Designing a minibinder against GreA

How does a small helical protein hold on to a surface made largely of short nonpolar side chains, prolines and serines? Such a site offers few charges to pair with, and any polar group buried against it needs a partner to make up for lost water. The target is transcription elongation factor GreA from Terrabacteria group bacterium ANGP1, and the binder is a 70-residue, three-helix protein. All structures and binding effects here are predicted by models, and none is an experimental finding.

Target sequence: MTQQGRDQLEAELRHLRSTKRREVALRIKRAAELGDRSENSEYEDAKNEQAFVEGRIQELDLLLRNVQVIDEPGRGRSEVVTIGHTVHLIDTTTKEPMVYTIVGPVEASPSEGRISHLSPVGAALLGRAVGDTIRVAVPAGTLELRVSRIT

Starting binder: SDEEKLRRFQRLIRRFIFPALEEIIRSGADPEVIREFHRLLRDINLAPPSEWEEAFRKQMEFIERWRRSR

Here is the predicted structure of the unmutated complex.
């Protein structure tokens, strides 16, 4: 990644952390504090925006950290799971292979292989590399998954 | 909190979903019924916390439909 590209990502991250994150948190708080019928759609809209903002922050955070790893001699890993990636997984307990694309909440459809970055599994996969194993608590128990490929 | 919500849904699944699976298996139901049961359970596990109530409701509706049709 070029220095200009890195600088742009850092500027976006600063904006999201310092301004946008705070604005969305205030939207959610105000919607939750109102006690009338019109607040349901604003609350859901604010929660959706929060999810987008937090997901982008996490993605940028991981990209910026992993750029330094790529630039150092002797470091072999250059790619981690980010939003938009398709992740090939193996359940280490059942040996079942799984393939999921990490997406935003509106685009999520688990039966079509798209999982939200806000789901427990989606969130746990962000920033992982091929060969990593995650343990994630889900409503039906605990999953232990190994990342076999990122595309 | 999402941690408290996770624990609540884990209890609901143990109380209502797992016993229903045992019931379905003991009845000798078609493999297609068992496959759909597991598909709906995966949808719960793969959903964000904000969607767990709706996903759980869909699985309970499937179970109730199966109970009526047996």
């Amino acid at each position: 990644m070029t220095q200009q590209g890195r600088d742009q990502l850092e500027a976006e991250l600063r904006h999201l952390r310092s301004t946008k994150r705070r604005e969305v948190a205030l939207r959610i708080k105000r919607a939750a504090e109102l006690g009338d019928r019109s607040e349901n759609s604003e609350y859901e809209d604010a929660k959706n925006e929060q999810a987008f903002v937090e997901g982008r922050i996490q993605e940028l955070d991981l990209l910026l950290r992993n750029v330094q790893v790529i630039d150092e001699p002797g470091r072999g890993r250059s790619e981690v799971v980010t939003i938009g990636h398709t992740v090939h997984l193996i359940d280490t307990t059942t040996k079942e292979p799984m393939v999921y694309t990490i997406v935003g909440p509106v685009e999520a459809s688990p039966s079509e292989g798209r999982i939200s970055h806000l789901s427990p599994v989606g969130a746990a996969l962000l920033g992982r590399a091929v060969g990593d194993t995650i343990r994630v608590a889900v409503p039906a128990g605990t999953l232990e998954l190994r990342v076999s490929r990122i595309t | 909190s999402d941690e408290e919500k996770l624990r609540r849904f884990q209890r609901l699944i143990r109380r209502f979903i797992f016993p229903a699976l045992e019931e379905i298996i003991r009845s000798g139901a078609d493999p297609e019924v068992i496959r759909e049961f597991h598909r709906l359970l995966r949808d719960i596990n793969l959903a964000p916390p904000s969607e767990w109530e709706e996903a759980f409701r869909k699985q309970m509706e499937f179970i109730e439909r199966w109970r009526r049709s047996r």

The site includes the target's loop from Val138 to Gly141 and a neighboring patch around Tyr100, Pro110, Ile115 and Val121. Each round makes one or more replacements in the reference, the best binder so far, which at first is the starting design.

Round 1. Q10M/I13V/P48F changes three binder residues. In helix 1, Gln10 hydrogen-bonds to the backbone of the target's Val138 and touches Pro139, while Ile13 meets Pro139 and Ala140. Pro48, in a loop, rests on the target's Ser116, Leu118 and Ser119. This variant is predicted to bind far less tightly than the reference and is dropped. The model cannot place it reliably. A bulky ring at position 48 might crowd the target, but the three replacements cannot be judged separately.

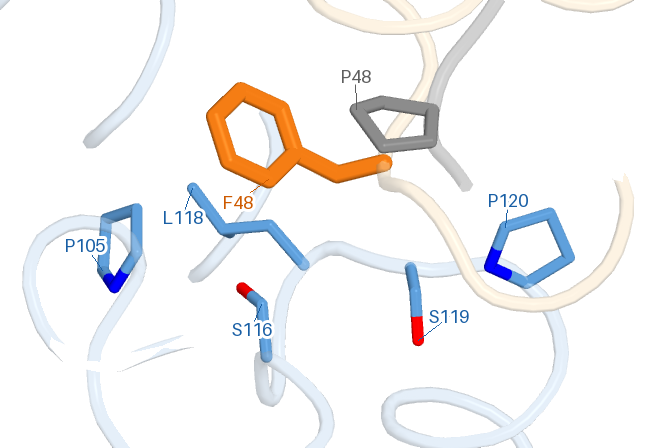
P48F near the target's Ser116, Leu118, Ser119 and Pro120, with the old side chain gray, the new one orange and target residues blue. Throughout, dashed lines are the polar contacts of just the one model drawn; the text counts only contacts that most of the models share.

Round 2. F16H replaces a helix 1 phenylalanine that makes no lasting contact with the target. Predicted binding stays about where it was, and the reference is unchanged. Histidine does not engage the target either, which probably explains why a more polar ring matters so little here.

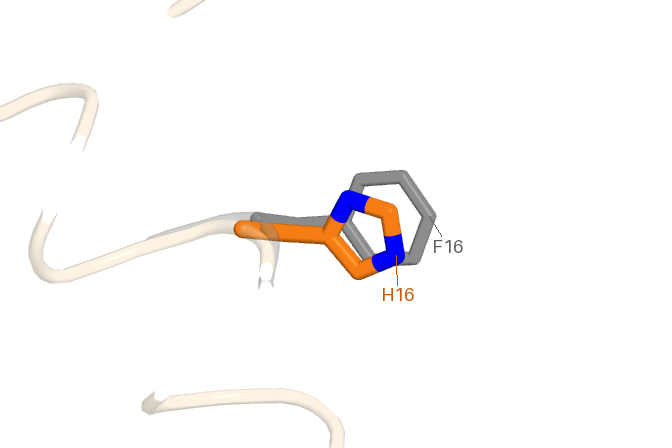
F16H, with no target residue close enough to be drawn.

Round 3. L6F/F9M/E51L alters Leu6, which lies against the target's Ala137, Val138 and Pro139, along with Phe9, which only grazes Pro139, and Glu51, which has no regular target partner in helix 3. With these replacements the modelled complex seems more loosely bound, so none is kept. Phe6 retains leucine's partners, Met9 settles against Pro139 and Leu51 stays out of contact, while the binder's Gln10 loses its hydrogen bond to Val138. Helix 1 may sit differently on the loop, though no single replacement can be blamed.

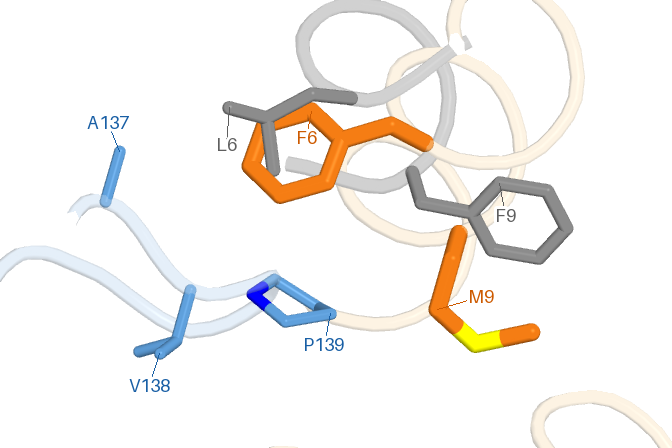
L6F and F9M beside the target's Ala137, Val138 and Pro139.

Round 4. N45S shortens a helix 2 asparagine that touches the target's Val138 and Ala140 and hydrogen-bonds to the Ala140 backbone. In terms of predicted binding, this is a step backward, and Asn45 stays. Serine preserves the hydrogen bond and the Val138 contact, but it no longer nestles against Ala140, and neither do the binder's Ile13 and Phe18. Asparagine's length and shape seem to help seat the loop, beyond simply supplying a bond.

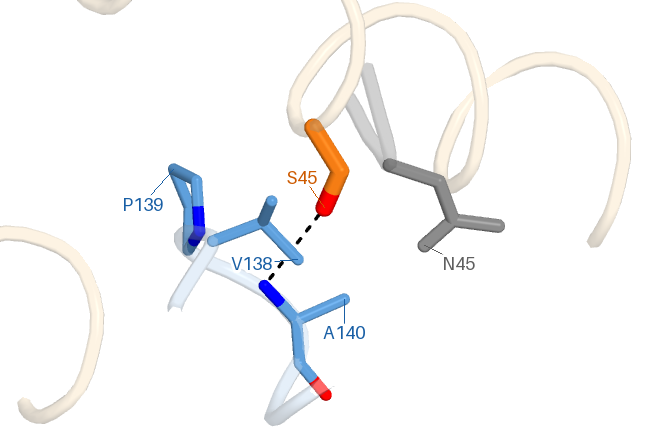
N45S beside the target's Val138, Pro139 and Ala140.

Round 5. P49Q replaces a proline at the start of helix 3 that only brushes the target's Leu118 and Pro120. The variant performs far worse than the reference in the prediction and is discarded. Gln49 has no persistent target contact, but losing so light a touch hardly explains the result. Proline restricts the backbone and often suits a helix's first turn, so it may hold this part of the binder in shape.

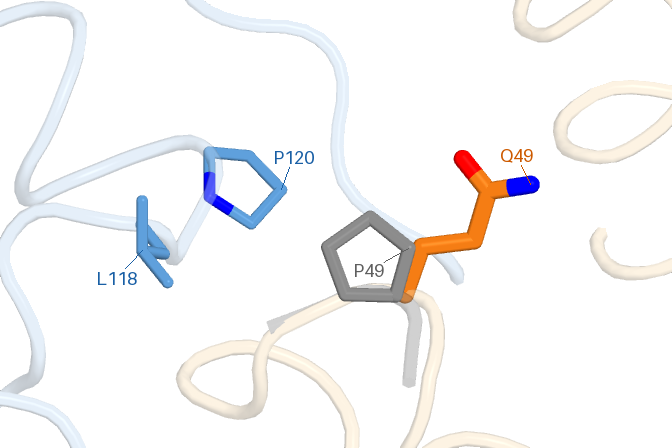
P49Q near the target's Leu118 and Pro120.

Round 6. I13V, now alone, trims a carbon from the helix 1 side chain that meets the target's Pro139 and Ala140. This variant is expected to bind about as tightly as the reference, which stands. Valine keeps both partners, and the binder's Phe9 now leans on Pro139, perhaps compensating for the smaller side chain. I13V by itself is therefore unlikely to explain round 1.

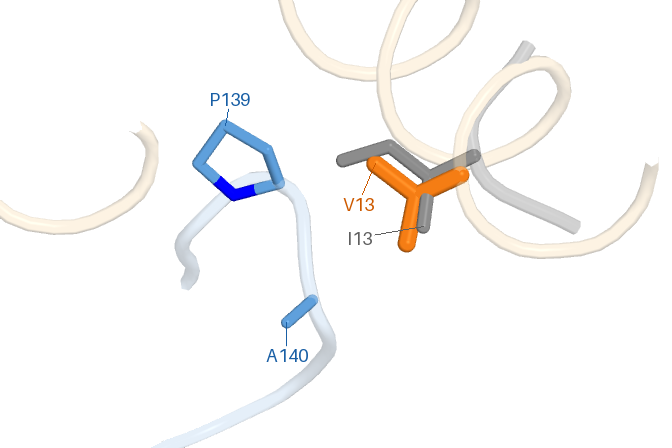
I13V against the target's Pro139 and Ala140.

Round 7. L46K puts a charge in place of a helix 2 leucine that sits among the target's Tyr100, Pro110, Ile115 and Val121, with its backbone hydrogen-bonded to Ser119. Predicted binding gets much worse, and Leu46 is retained. No dependable bound arrangement emerges. Lysine's ammonium group would probably have to shed water in a hydrophobic pocket that offers no opposite charge.

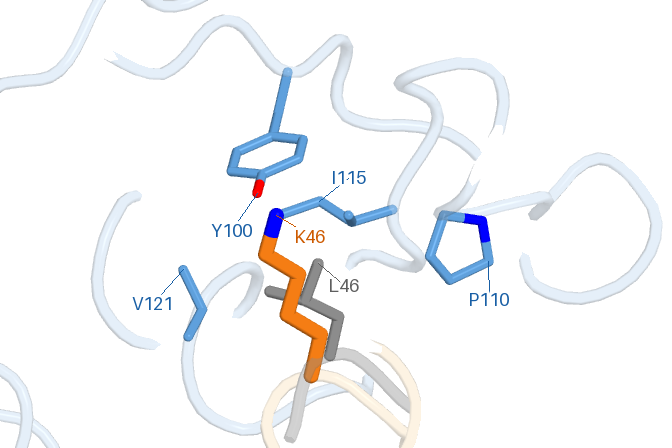
L46K, with the variant laid onto the earlier design's pose, among the target's Tyr100, Pro110, Ile115 and Val121.

Round 8. W52Y changes the helix 3 tryptophan that spans the target's Pro120 and Pro139. With tyrosine, the computed complex seems about as tightly bound, and the reference keeps Trp52. The smaller ring still meets Pro139 but gives up Pro120. Aromatic faces pair well with proline rings, and the Pro139 contact may be the more useful one.

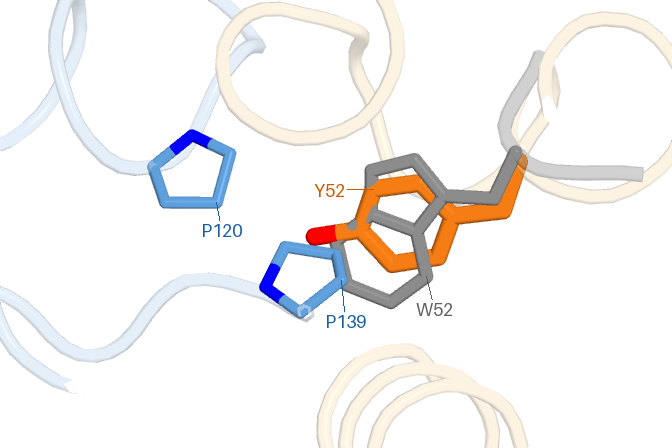
W52Y near the target's Pro120 and Pro139.

Round 9. L41N swaps the helix 2 leucine that touches the target's Ala140 for a polar residue of similar size. For predicted binding this is a large setback, and it is not adopted. The model finds no trustworthy placement for the variant. An amide is probably a poor cover for alanine's methyl group, and asparagine may also weaken the helix or the binder's own packing.

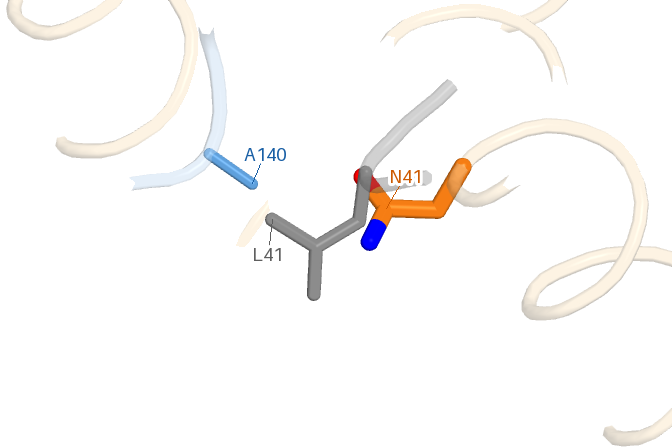
L41N next to the target's Ala140.

Round 10. L6Q/I44F/N45S changes three residues facing the same target loop. Leu6 contacts Ala137, Val138 and Pro139, Ile44 in helix 2 contacts Pro139, and Asn45 holds Val138 and Ala140. The variant fares far worse than the reference in the model and is set aside. How it would sit on the target is uncertain. N45S is already unfavorable alone, and polarity at position 6 or bulk at position 44 could add to the cost.

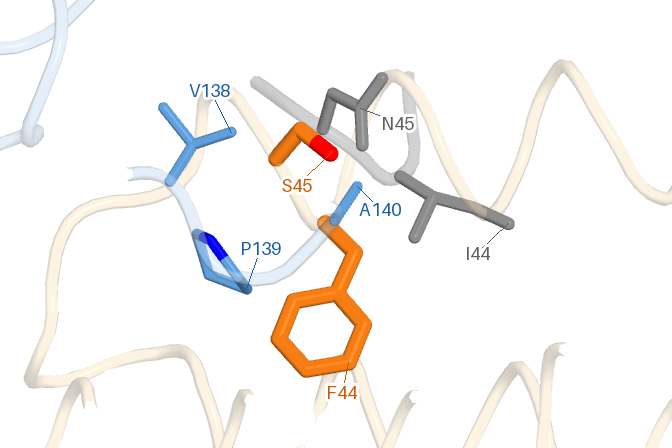
N45S and I44F beside the target's Val138, Pro139 and Ala140.

Round 11. L6N puts a short amide where leucine covers the target's Ala137, Val138 and Pro139. This variant is predicted to bind much less tightly, so Leu6 remains. Again the model yields no reliable complex. This single replacement suggests that the stretch needs nonpolar cover, which also fits the glutamine in round 10. Round 3 hints that being nonpolar may not suffice, although other replacements cloud that comparison.

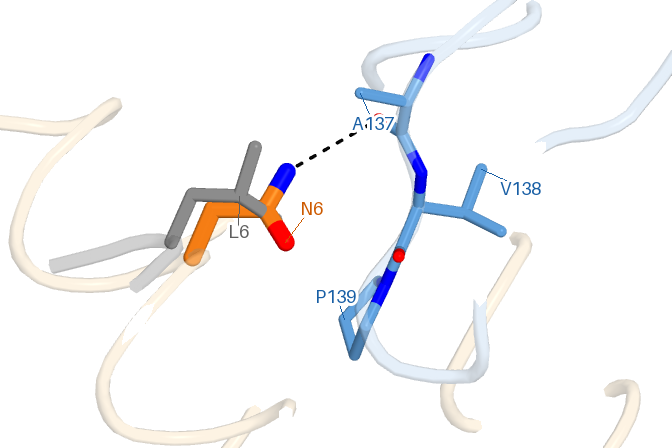
L6N beside the target's Ala137, Val138 and Pro139.

Round 12. H38K replaces a helix 2 histidine with no sustained target contact. Predicted binding gets better, and this variant becomes the reference. Lys38 has no regular partner on the target either, so the contacts do not explain the gain. Lysine's greater preference for helices is one possibility.

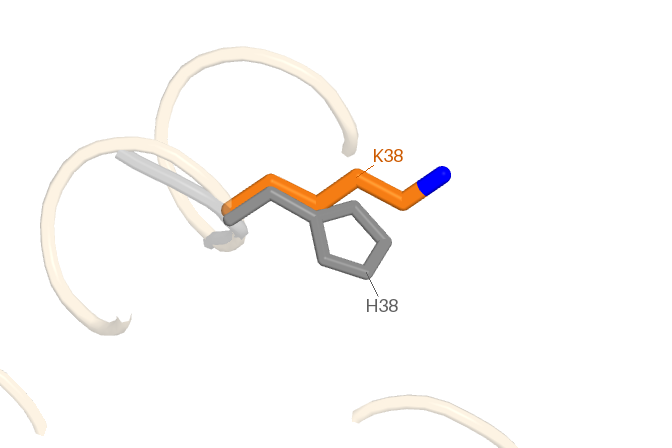
H38K, with no target residue near enough to be shown.

Round 13. Q10K/P48A/E54A is made in the binder carrying Lys38. Gln10 hydrogen-bonds to the target's Val138 backbone and touches Pro139, Pro48 here meets Leu118 and Ser119, and Glu54 in helix 3 has no lasting target contact. The modelled complex seems more tightly bound, and all three replacements carry forward. Lys10 keeps Pro139 without the hydrogen bond, Ala48 keeps only Leu118, and Ala54 stays out of contact. With no new contact to point to, the source of the gain is unclear, but the Gln10 bond appears dispensable in this setting.

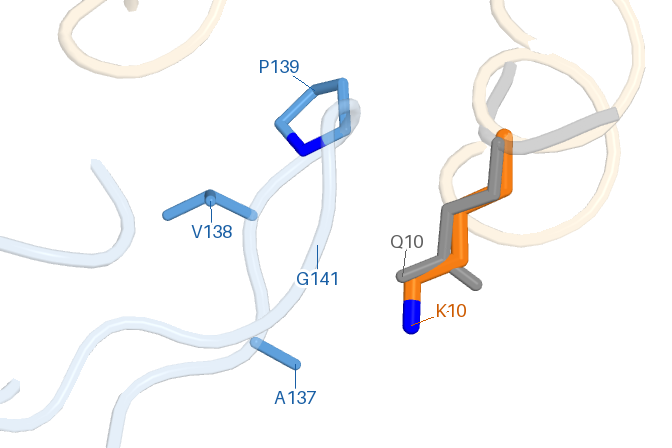
Q10K near the target's Ala137, Val138, Pro139 and Gly141.

Round 14. I13V returns in the updated reference, where Ile13 still touches the target's Pro139 and Ala140. In terms of predicted binding it is neither a gain nor a loss, and isoleucine stays. As in round 6, valine holds both partners and the binder's Phe9 gains contact with Pro139. Either branched nonpolar side chain seems adequate.

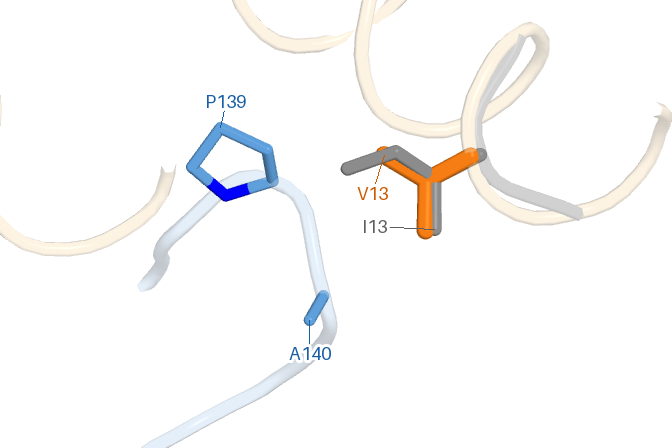
I13V at the target's Pro139 and Ala140, with the old binder laid onto the new pose.

Round 15. N45T places a short, branched alcohol where asparagine touches the target's Val138 and Ala140 and bonds to the Ala140 backbone. The variant performs far worse than the reference in the prediction and is rejected. Threonine keeps only Val138, the hydrogen bond disappears, and the binder's Ile13 and Leu41 lose touch with Ala140. Serine at least preserved the bond, so threonine's branch may hinder that geometry as well as disturbing the packing.

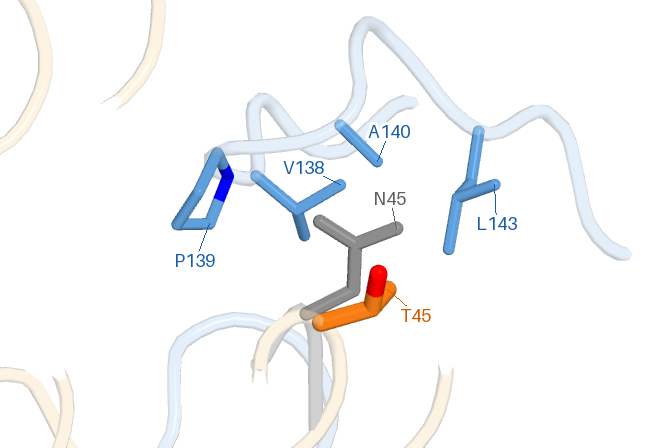
N45T near the target's Val138, Pro139, Ala140 and Leu143.

Round 16. I13V/L46M changes Ile13, against the target's Pro139 and Ala140, and Leu46, amid Tyr100, Pro110, Ile115 and Val121. This variant is predicted to bind more tightly and becomes the reference. Both new residues keep their predecessors' partners. Elsewhere, the binder's Phe9 gains Pro139, Asp43 gains Ser111 and Ala48 regains Ser119. Because I13V alone made little difference in this same reference, L46M is the likely source of the gain, though the pair may cooperate. Methionine is flexible and, unlike lysine, uncharged, so it may mold to the pocket and let its neighbors settle closer.

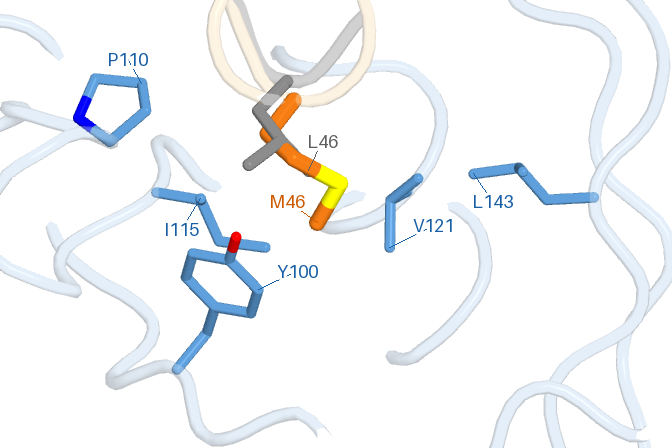
L46M among the target's Tyr100, Pro110, Ile115, Val121 and Leu143.

The best design overall carries Q10K/I13V/H38K/L46M/P48A/E54A. It is predicted to bind far better than the starting binder, and its interface is modelled with confidence.

Final binder: SDEEKLRRFKRLVRRFIFPALEEIIRSGADPEVIREFKRLLRDINMAAPSEWEAAFRKQMEFIERWRRSR

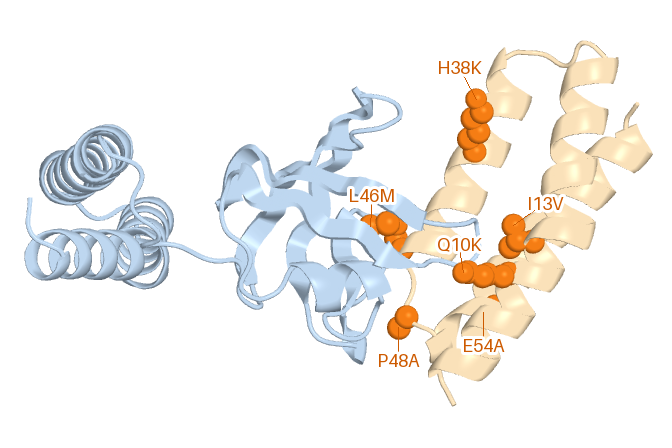
The whole final complex, with the target pale blue, the binder pale orange and side chains that differ from the start shown as orange spheres.

The predictions favor a binder that surrounds the target's Ala137 to Ala140 stretch with nonpolar side chains. That means leucine at binder positions 6 and 41, isoleucine or valine at 13, and an aromatic ring at 52, where tryptophan and tyrosine both serve. Phe9, Phe18 and Ile44 complete the cover. Within it, Asn45 is favored over serine and threonine, apparently because it both fits the loop and bonds to the Ala140 backbone.

The target's pocket of Tyr100, Pro110, Ile115 and Val121 calls for a hydrophobic residue at binder position 46, with methionine the best modelled choice. Nearby, the predictions favor keeping Pro49 and accommodate a small residue at 48. Lys38 helps for reasons the contacts do not reveal, while Lys10, Ala48 and Ala54 are supported only as a group. The binder's Arg42 forms a salt bridge with the target's Glu96 and touches Met98 in the final model, but its importance is untested. Above all, the predictions argue against a charge at 46, polar replacements at 6 or 41, short alcohols at 45, and giving up the proline that begins helix 3.